# Designing a minibinder for a Rhodobacterales YPEB domain protein

The target is the peptidase propeptide and YPEB domain-containing protein from Rhodobacterales.

Target sequence: MTFNTLRVAALVTLLPVAVWASDYAKPGLTQETEAQIRTTLSAQGYDVRKIDDEDGLFEAYAMKDGKRHEIYLDADMNIVKIELDD

Starting binder: SFEEMKKQLLALIDYLIENFPEVAEAAKEFKEILEKNGPKEARKPYIKVLAEMFKAIEKLKKEDPEKAAPLIAAHDLLFRMYRKLAKKANQ

Structure prediction before any mutation:
Amino acid sequence: MTFNTLRVAALVTLLPVAVWASDYAKPGLTQETEAQIRTTLSAQGYDVRKIDDEDGLFEAYAMKDGKRHEIYLDADMNIVKIELDD
Amino acid sequence: SFEEMKKQLLALIDYLIENFPEVAEAAKEFKEILEKNGPKEARKPYIKVLAEMFKAIEKLKKEDPEKAAPLIAAHDLLFRMYRKLAKKANQ
């Protein structure tokens, strides 16, 4: 039964080129988690450029209103801090 | 120094416990682990306090902005002070 595997793989392979250029240091950062973070933040108007993980936090680098933001999320994807990186 | 930074962080945690019931239980847990075990072991409780503070700030901004202001300041301070303390403990 290859239907579910092929459909899931096709969904993953539709990620944009910007995701291919995303972070490399991601113990515990899965493609699924990264996609969830991107979806959540995009719904709030953030253009996510990179996602890292560090010391139990996910760290998203994103643009909104022409300004750089650093958005810190816990393991359950709750936002714990937003910094204006400027 | 490490001990001065730790004292200042503990004072901030005590301020949270006394003034913000919304986060007091998580702040007590963080304080306990920080005192007994040190900043490395306190990382998970620290993150929990930050998350609960963020939620409380978002609610207070809508309901009582004057009360939100000190919590916003404490949140930024907690974020920065713990990170500095944890770096010093590793070195």

Every structure here is predicted, and every effect comes from comparing computed interfaces rather than from measurement.

## Binder helix 3 along the target's loops and strands

In round 1, N37->E, A51->Y and K61->E leave the binder's predicted hold on the target tighter. On helix 3, A51 touches only target V80, whereas the tyrosine also reaches N78, and binder F54 gains contact with target K81. Positions 37 and 61 make no steady target contact, so the larger ring is the likely cause, though it is not tested alone. This variant becomes the parent sequence, the best design so far and the basis for further substitutions.

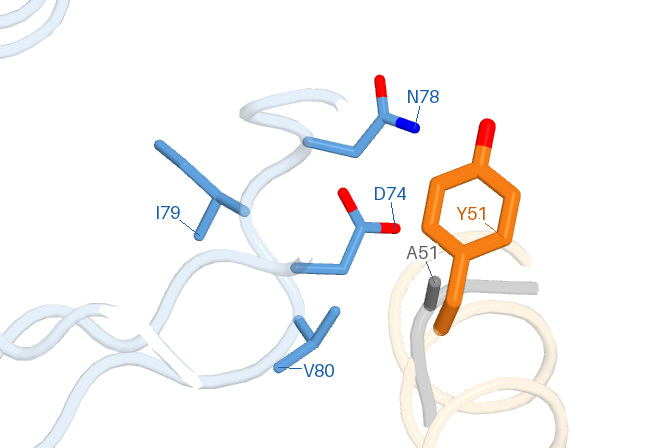
A51->Y, with the old side chain in gray, the new one in orange, and target D74, N78, I79 and V80 in blue. Throughout, dashed lines are the polar contacts of just the one model drawn; some don't hold up in repeat predictions, and the text doesn't count them.

In round 2, R43->N with I47->L is expected to weaken binding greatly. Binder R43 lies against target loop residues D55 and G56, but the shorter asparagine only grazes D55. Leucine keeps isoleucine's contact with target L57 and loses G56. Both substitutions withdraw from the same loop, and neither is kept.

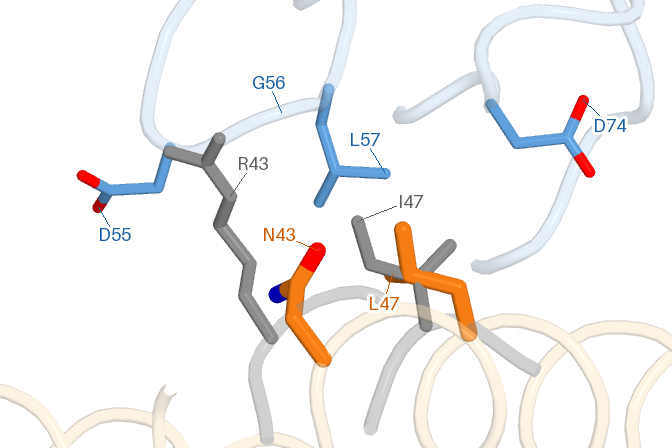
I47->L and R43->N beside target D55, G56, L57 and D74.

Round 3 brings E41->K, R43->E and Y51->A: probably looser than the parent sequence, by prediction. Glutamate 43 sets a negative charge beside target D55, and alanine 51 gives up the ring's packing against target N78 and V80. Either could explain the loss, while position 41 has no steady partner.

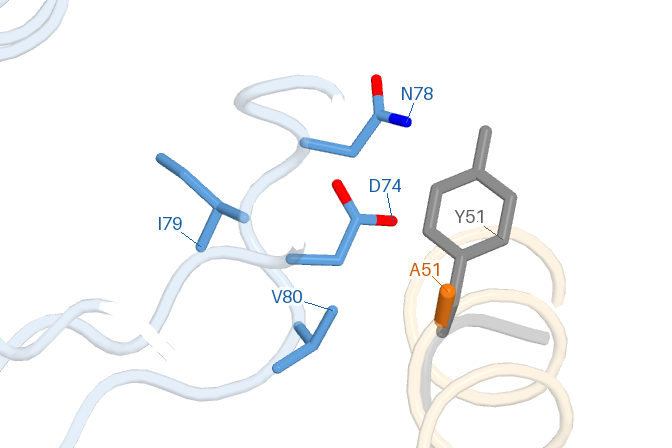
Y51->A beside target D74, N78, I79 and V80.

With E37->N and Y51->S in round 4, predicted binding goes down sharply. Position 37, on helix 2, stays off the interface, and serine 51 merely brushes target D74, N78 and V80. A small polar side chain apparently cannot cover the surface that tyrosine does.

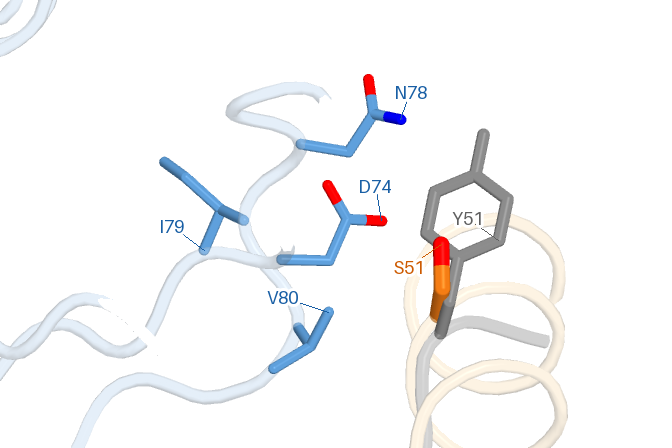
Y51->S beside target D74, N78, I79 and V80.

For round 5, the modeled complex suggests that I47->V, Y51->E and F54->R loosen binding. The binder shifts: valine 47 meets target D74 and N78, and both new charged residues hydrogen-bond to the backbone of target I79. Binder K44 gains a salt bridge to target D76, but binder R43 leaves target D55. The new polar contacts seem not to repay the loss of two aromatic rings.

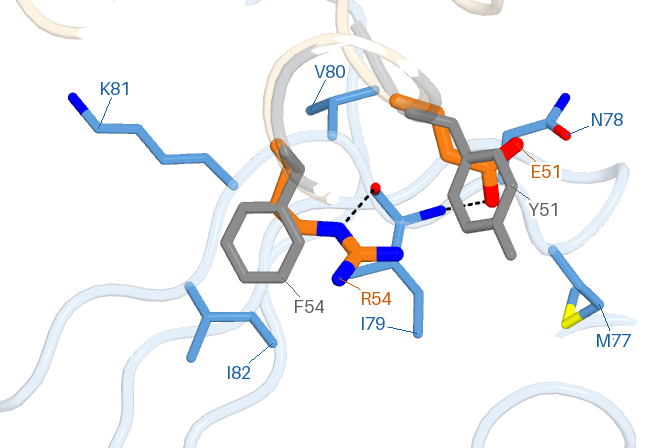
F54->R and Y51->E near target N78, I79, V80 and I82, with the old binder laid onto the new pose.

In round 6, K44->R and L50->G leave the computed hold far looser, with no reliable placement of the binder. In the parent sequence, L50 rests on target V80, and K44 sits near the like charge of target K26. Arginine preserves that charge, so suspicion falls on glycine, which removes a hydrophobic side chain and tends to destabilize helices.

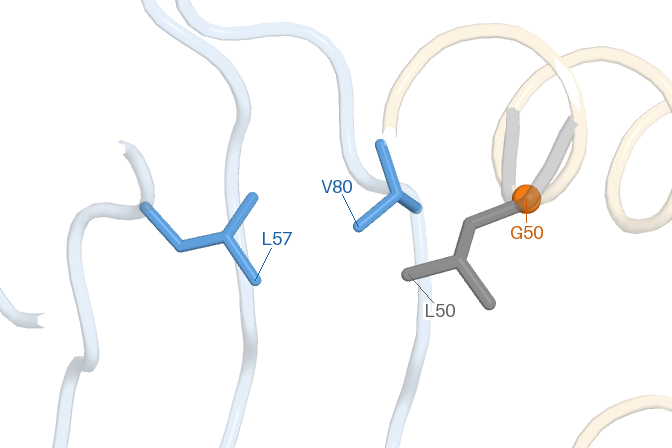
L50->G laid onto the parent's pose, with target L57 and V80.

## Helices 3 and 4 around target V80 and K81

Round 7 pairs F54->G with F79->Q and is expected to weaken binding severely. Binder F54 covers target I79 through I82, while F79, on helix 4, lies against target Y72 and K81. The variant has no dependable pose, plausibly because both helices lose a broad nonpolar contact at once.

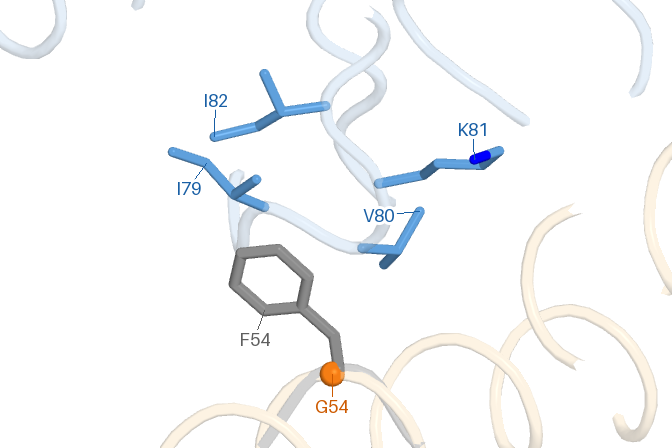
F54->G laid onto the parent's pose, with target I79, V80, K81 and I82.

Round 8 brings R43->F and L50->F: probably much looser than the parent sequence, as modeled. The binder's position is uncertain, so there are no new contacts to read. A rigid ring may suit the target's D55 loop less well than flexible, positive arginine, and another may crowd target V80.

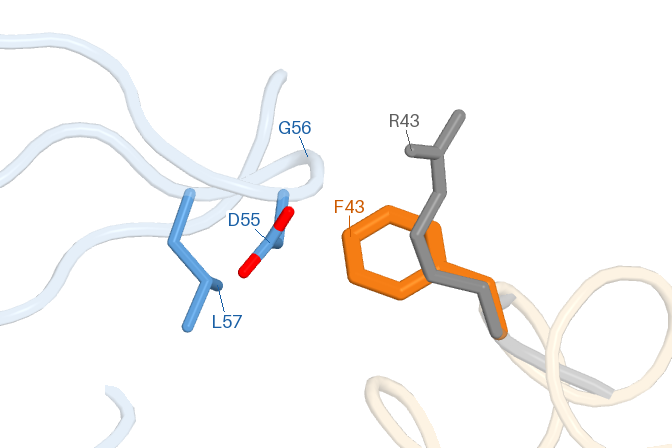
R43->F laid onto the parent's pose, with target D55, G56 and L57.

With Q8->E and H75->Q in round 9, predicted binding goes up. Glutamine 75, on helix 4, does what histidine did, hydrogen-bonding to the backbone of target V80 and leaning on K81. Position 8, on helix 1, has no steady target contact. The contacts do not explain the gain, and both substitutions enter the parent sequence.

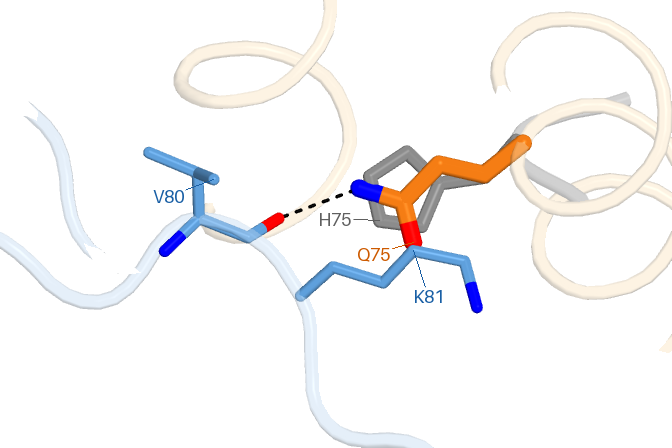
H75->Q beside target V80 and K81.

The modeled complex in round 10 suggests that R43->Y and L50->M loosen binding considerably. Tyrosine hydrogen-bonds to the backbone of target G56 but leaves D55, methionine meets target K81 instead of V80, and binder I47 loses target G56. Binder R83 and K87 gain salt bridges to target D55, which apparently cannot replace the lost packing.

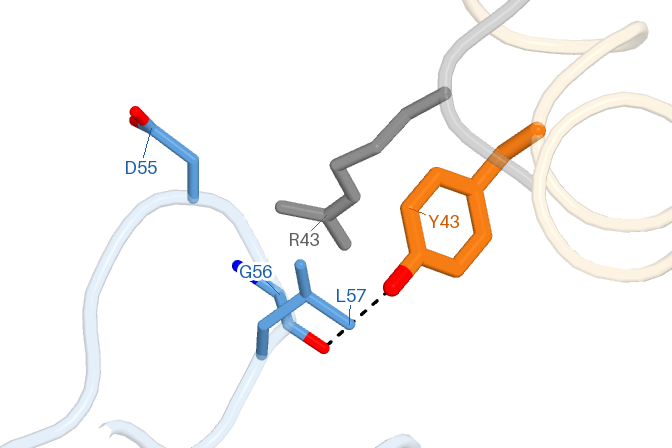
R43->Y beside target D55, G56 and L57.

In round 11, Y51->T and F54->Y leave the predicted hold much looser. Threonine keeps target V80 but trades packing against N78 for a hydrogen bond to D74. Tyrosine 54 loses target I82, and binder Q75 slips off target K81. The added hydroxyl may suit this largely nonpolar patch poorly, though the loss of ring 51 could suffice.

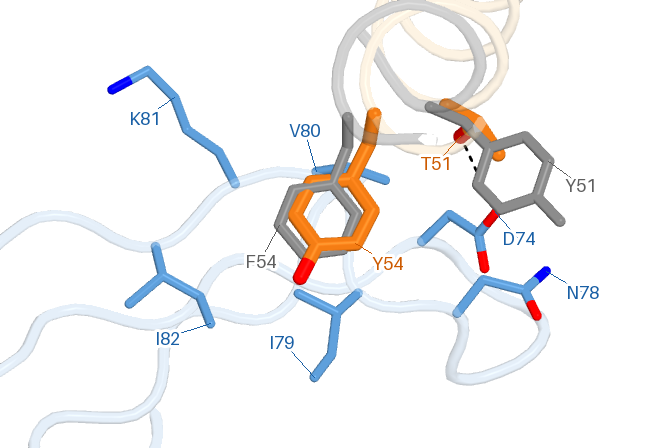
F54->Y and Y51->T beside target D74, N78, V80 and I82.

## The target's acidic loop at D55

In round 12, K44->P with Y46->W is expected to improve binding. Tyrosine 46, on helix 3, has no steady target contact, but the larger tryptophan reaches target D55 and L57. Binder R83 gains a salt bridge to target D55, while binder F54 loses target K81. The added ring surface is a plausible cause, although proline, without a contact of its own, may help by shaping the helix near its start. Both join the parent sequence.

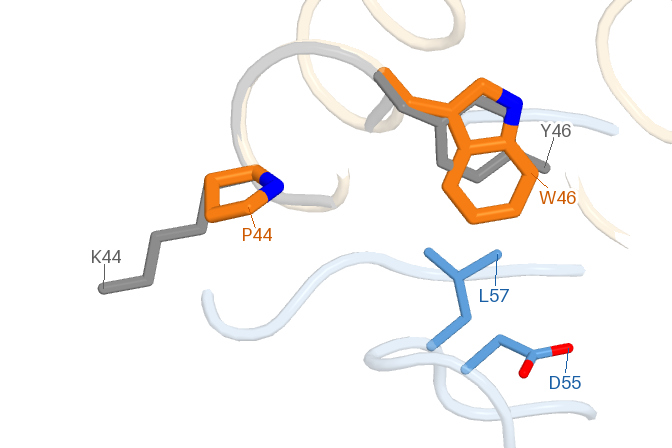
Y46->W and K44->P with target D55 and L57.

Round 13 brings I47->M and R83->K: probably far looser than the parent sequence, by prediction. Methionine retains target L57 but loses G56. On helix 4, arginine 83 bridges target E54 and D55, whereas lysine reaches only E54. Binder R43 also leaves target G56, gaining hydrogen bonds to the backbone of E54 and D55. Isoleucine's branch and arginine's broad charged tip may both matter here.

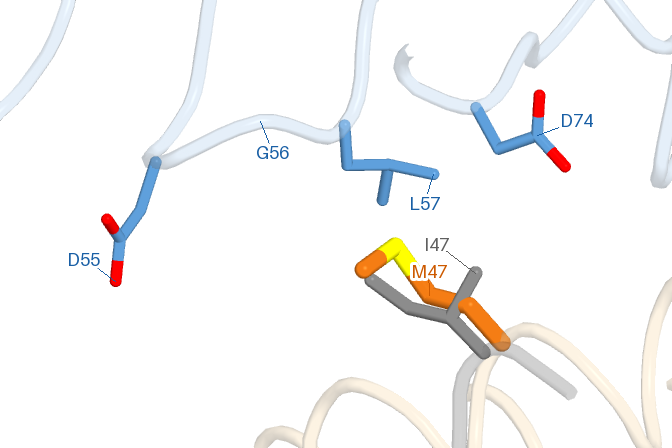
I47->M beside target D55, G56, L57 and D74.

## Helix 4 against the target's V80 to E83 strand

With Y51->S, Q75->F and F79->A in round 14, computed binding goes down steeply, and no trustworthy pose emerges. The substitutions remove the rings that cover target N78, V80, Y72 and K81. Phenylalanine's side chain also cannot make glutamine's hydrogen bond to the target backbone. Any of these losses could contribute.

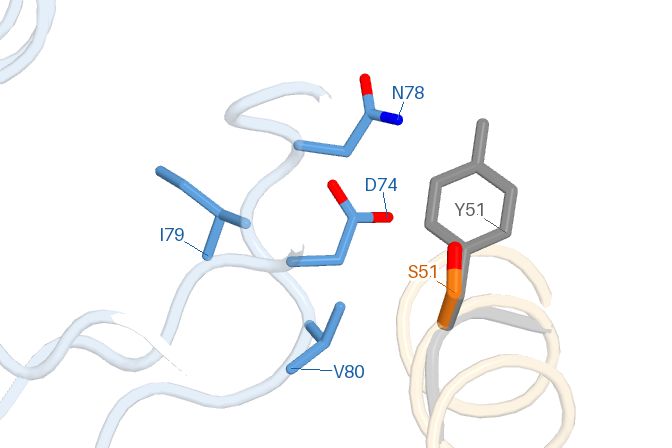
Y51->S laid onto the parent's pose, with target D74, N78, I79 and V80.

Modeling in round 15 suggests that Q75->K and D76->S loosen binding greatly, leaving the pose unresolved. In the parent sequence, Q75 bonds to the backbone of target V80, and D76 forms a salt bridge with target K81. The variant removes that acid and adds a positive charge where K81 would lie, which may cause repulsion.

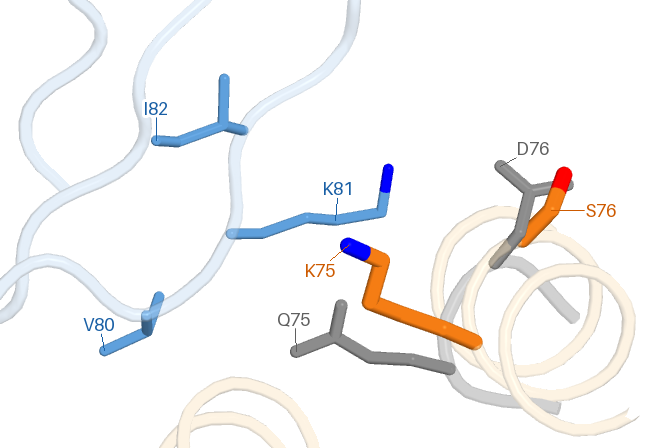
D76->S and Q75->K laid onto the parent's pose, with target V80, K81 and I82.

In round 16, E58->Q and D76->S leave the predicted hold about as it was, and the parent sequence stands. Position 58 has no steady partner, and serine 76 scarcely reaches target K81. Losing the salt bridge may be offset by relieving repulsion from target E83. This points to Q75->K as the likelier source of the loss in round 15.

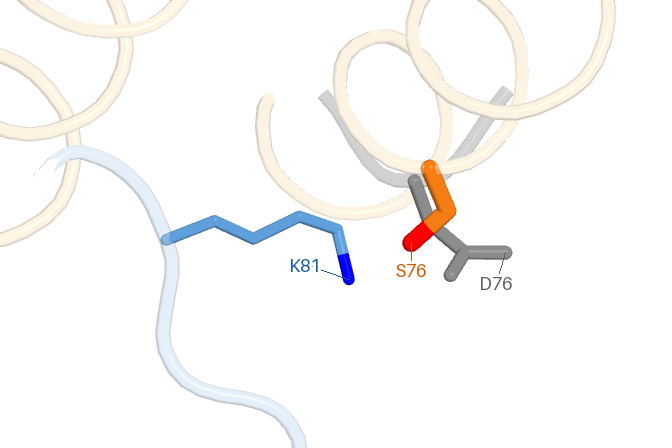
D76->S beside target K81.

## Helix 3 from R43 to F54

Round 17 combines L16->I, K40->E and R43->E and is expected to weaken binding greatly. The binder shifts, and position 43 loses target D55 and G56. Positions 16 and 40 make no steady target contact before or after. Two new acids near the start of helix 3 plausibly repel the target's acidic loop.

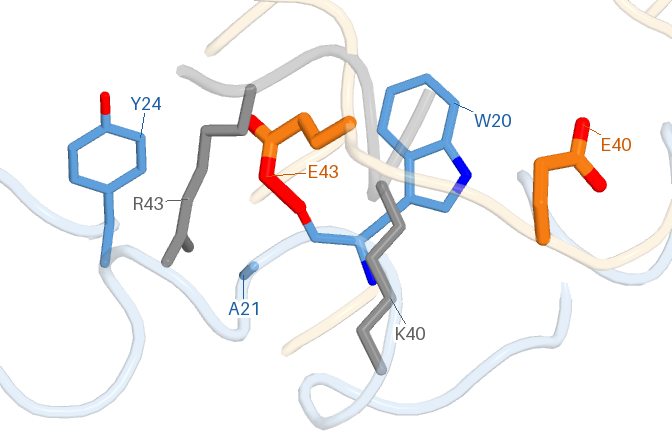
R43->E and K40->E with target W20, A21 and Y24, the old binder laid onto the new pose.

Round 18 brings R43->V, I47->K and D76->E: probably much looser than the parent sequence, as computed. Without a credible pose, the explanation is tentative. Valine lacks arginine's reach toward target D55, and lysine puts a charge where isoleucine meets target G56 and L57. Glutamate 76 keeps its charge and seems the mildest change.

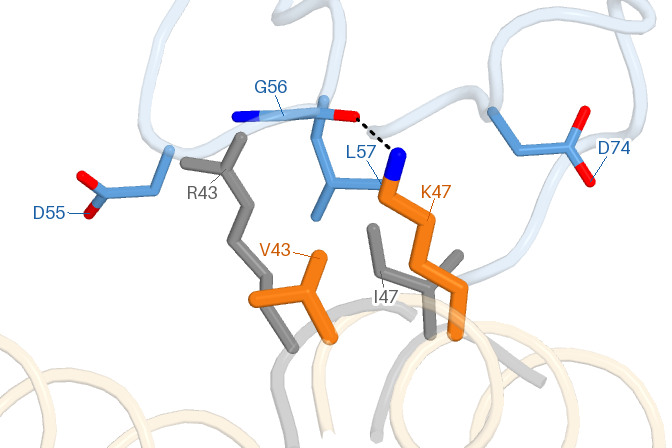
I47->K and R43->V with target D55, G56, L57 and D74.

Modeling in round 19 suggests that Y51->L and F54->L loosen binding greatly, with no well-defined placement on the target. The parent's two rings cover target N78, I79, V80 and I82. Leucine is nonpolar but smaller and not flat, so hydrophobicity alone seems insufficient for this pair.

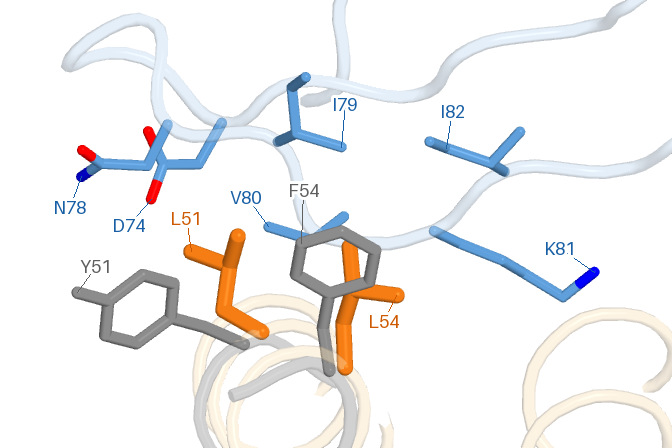
F54->L and Y51->L laid onto the parent's pose, with target N78, I79, V80 and I82.

## The whole interface

The best design comes from round 12 and is predicted to bind far better than the start. It carries Q8->E, N37->E, K44->P, Y46->W, A51->Y, K61->E and H75->Q.

Final binder: SFEEMKKELLALIDYLIENFPEVAEAAKEFKEILEKEGPKEARPPWIKVLYEMFKAIEKLEKEDPEKAAPLIAAQDLLFRMYRKLAKKANQ

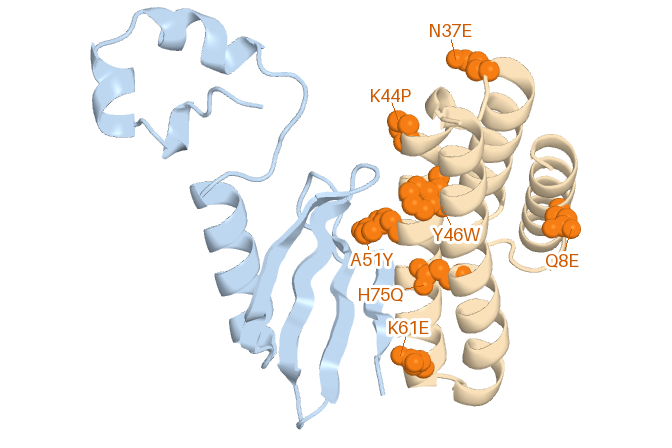
The final complex, with the target in pale blue, the binder in pale orange and the side chains that differ from the start as orange spheres.

The predictions favor a binder that covers two neighboring patches, although grouped substitutions leave each residue's share uncertain. Around target V80, they favor leucine at binder position 50 and aromatic rings at Y51, F54 and F79. Position 75 is best served by a neutral side chain, such as glutamine, that can hydrogen-bond to the target backbone. Binder D76 and R80 add salt bridges to target K81 and E83, though the first appears dispensable.

Along target E54 to L57, the predictions favor long, positive arginines at binder positions 43 and 83, with W46 and I47 supplying close packing. They disfavor acids facing this loop, smaller side chains in place of the rings, glycine at the helix 3 contacts, and polar contacts gained at the expense of packing. Even conservative replacements for I47 and L50 appear only in variants predicted to bind more weakly, so shape seems to matter as much as chemical class.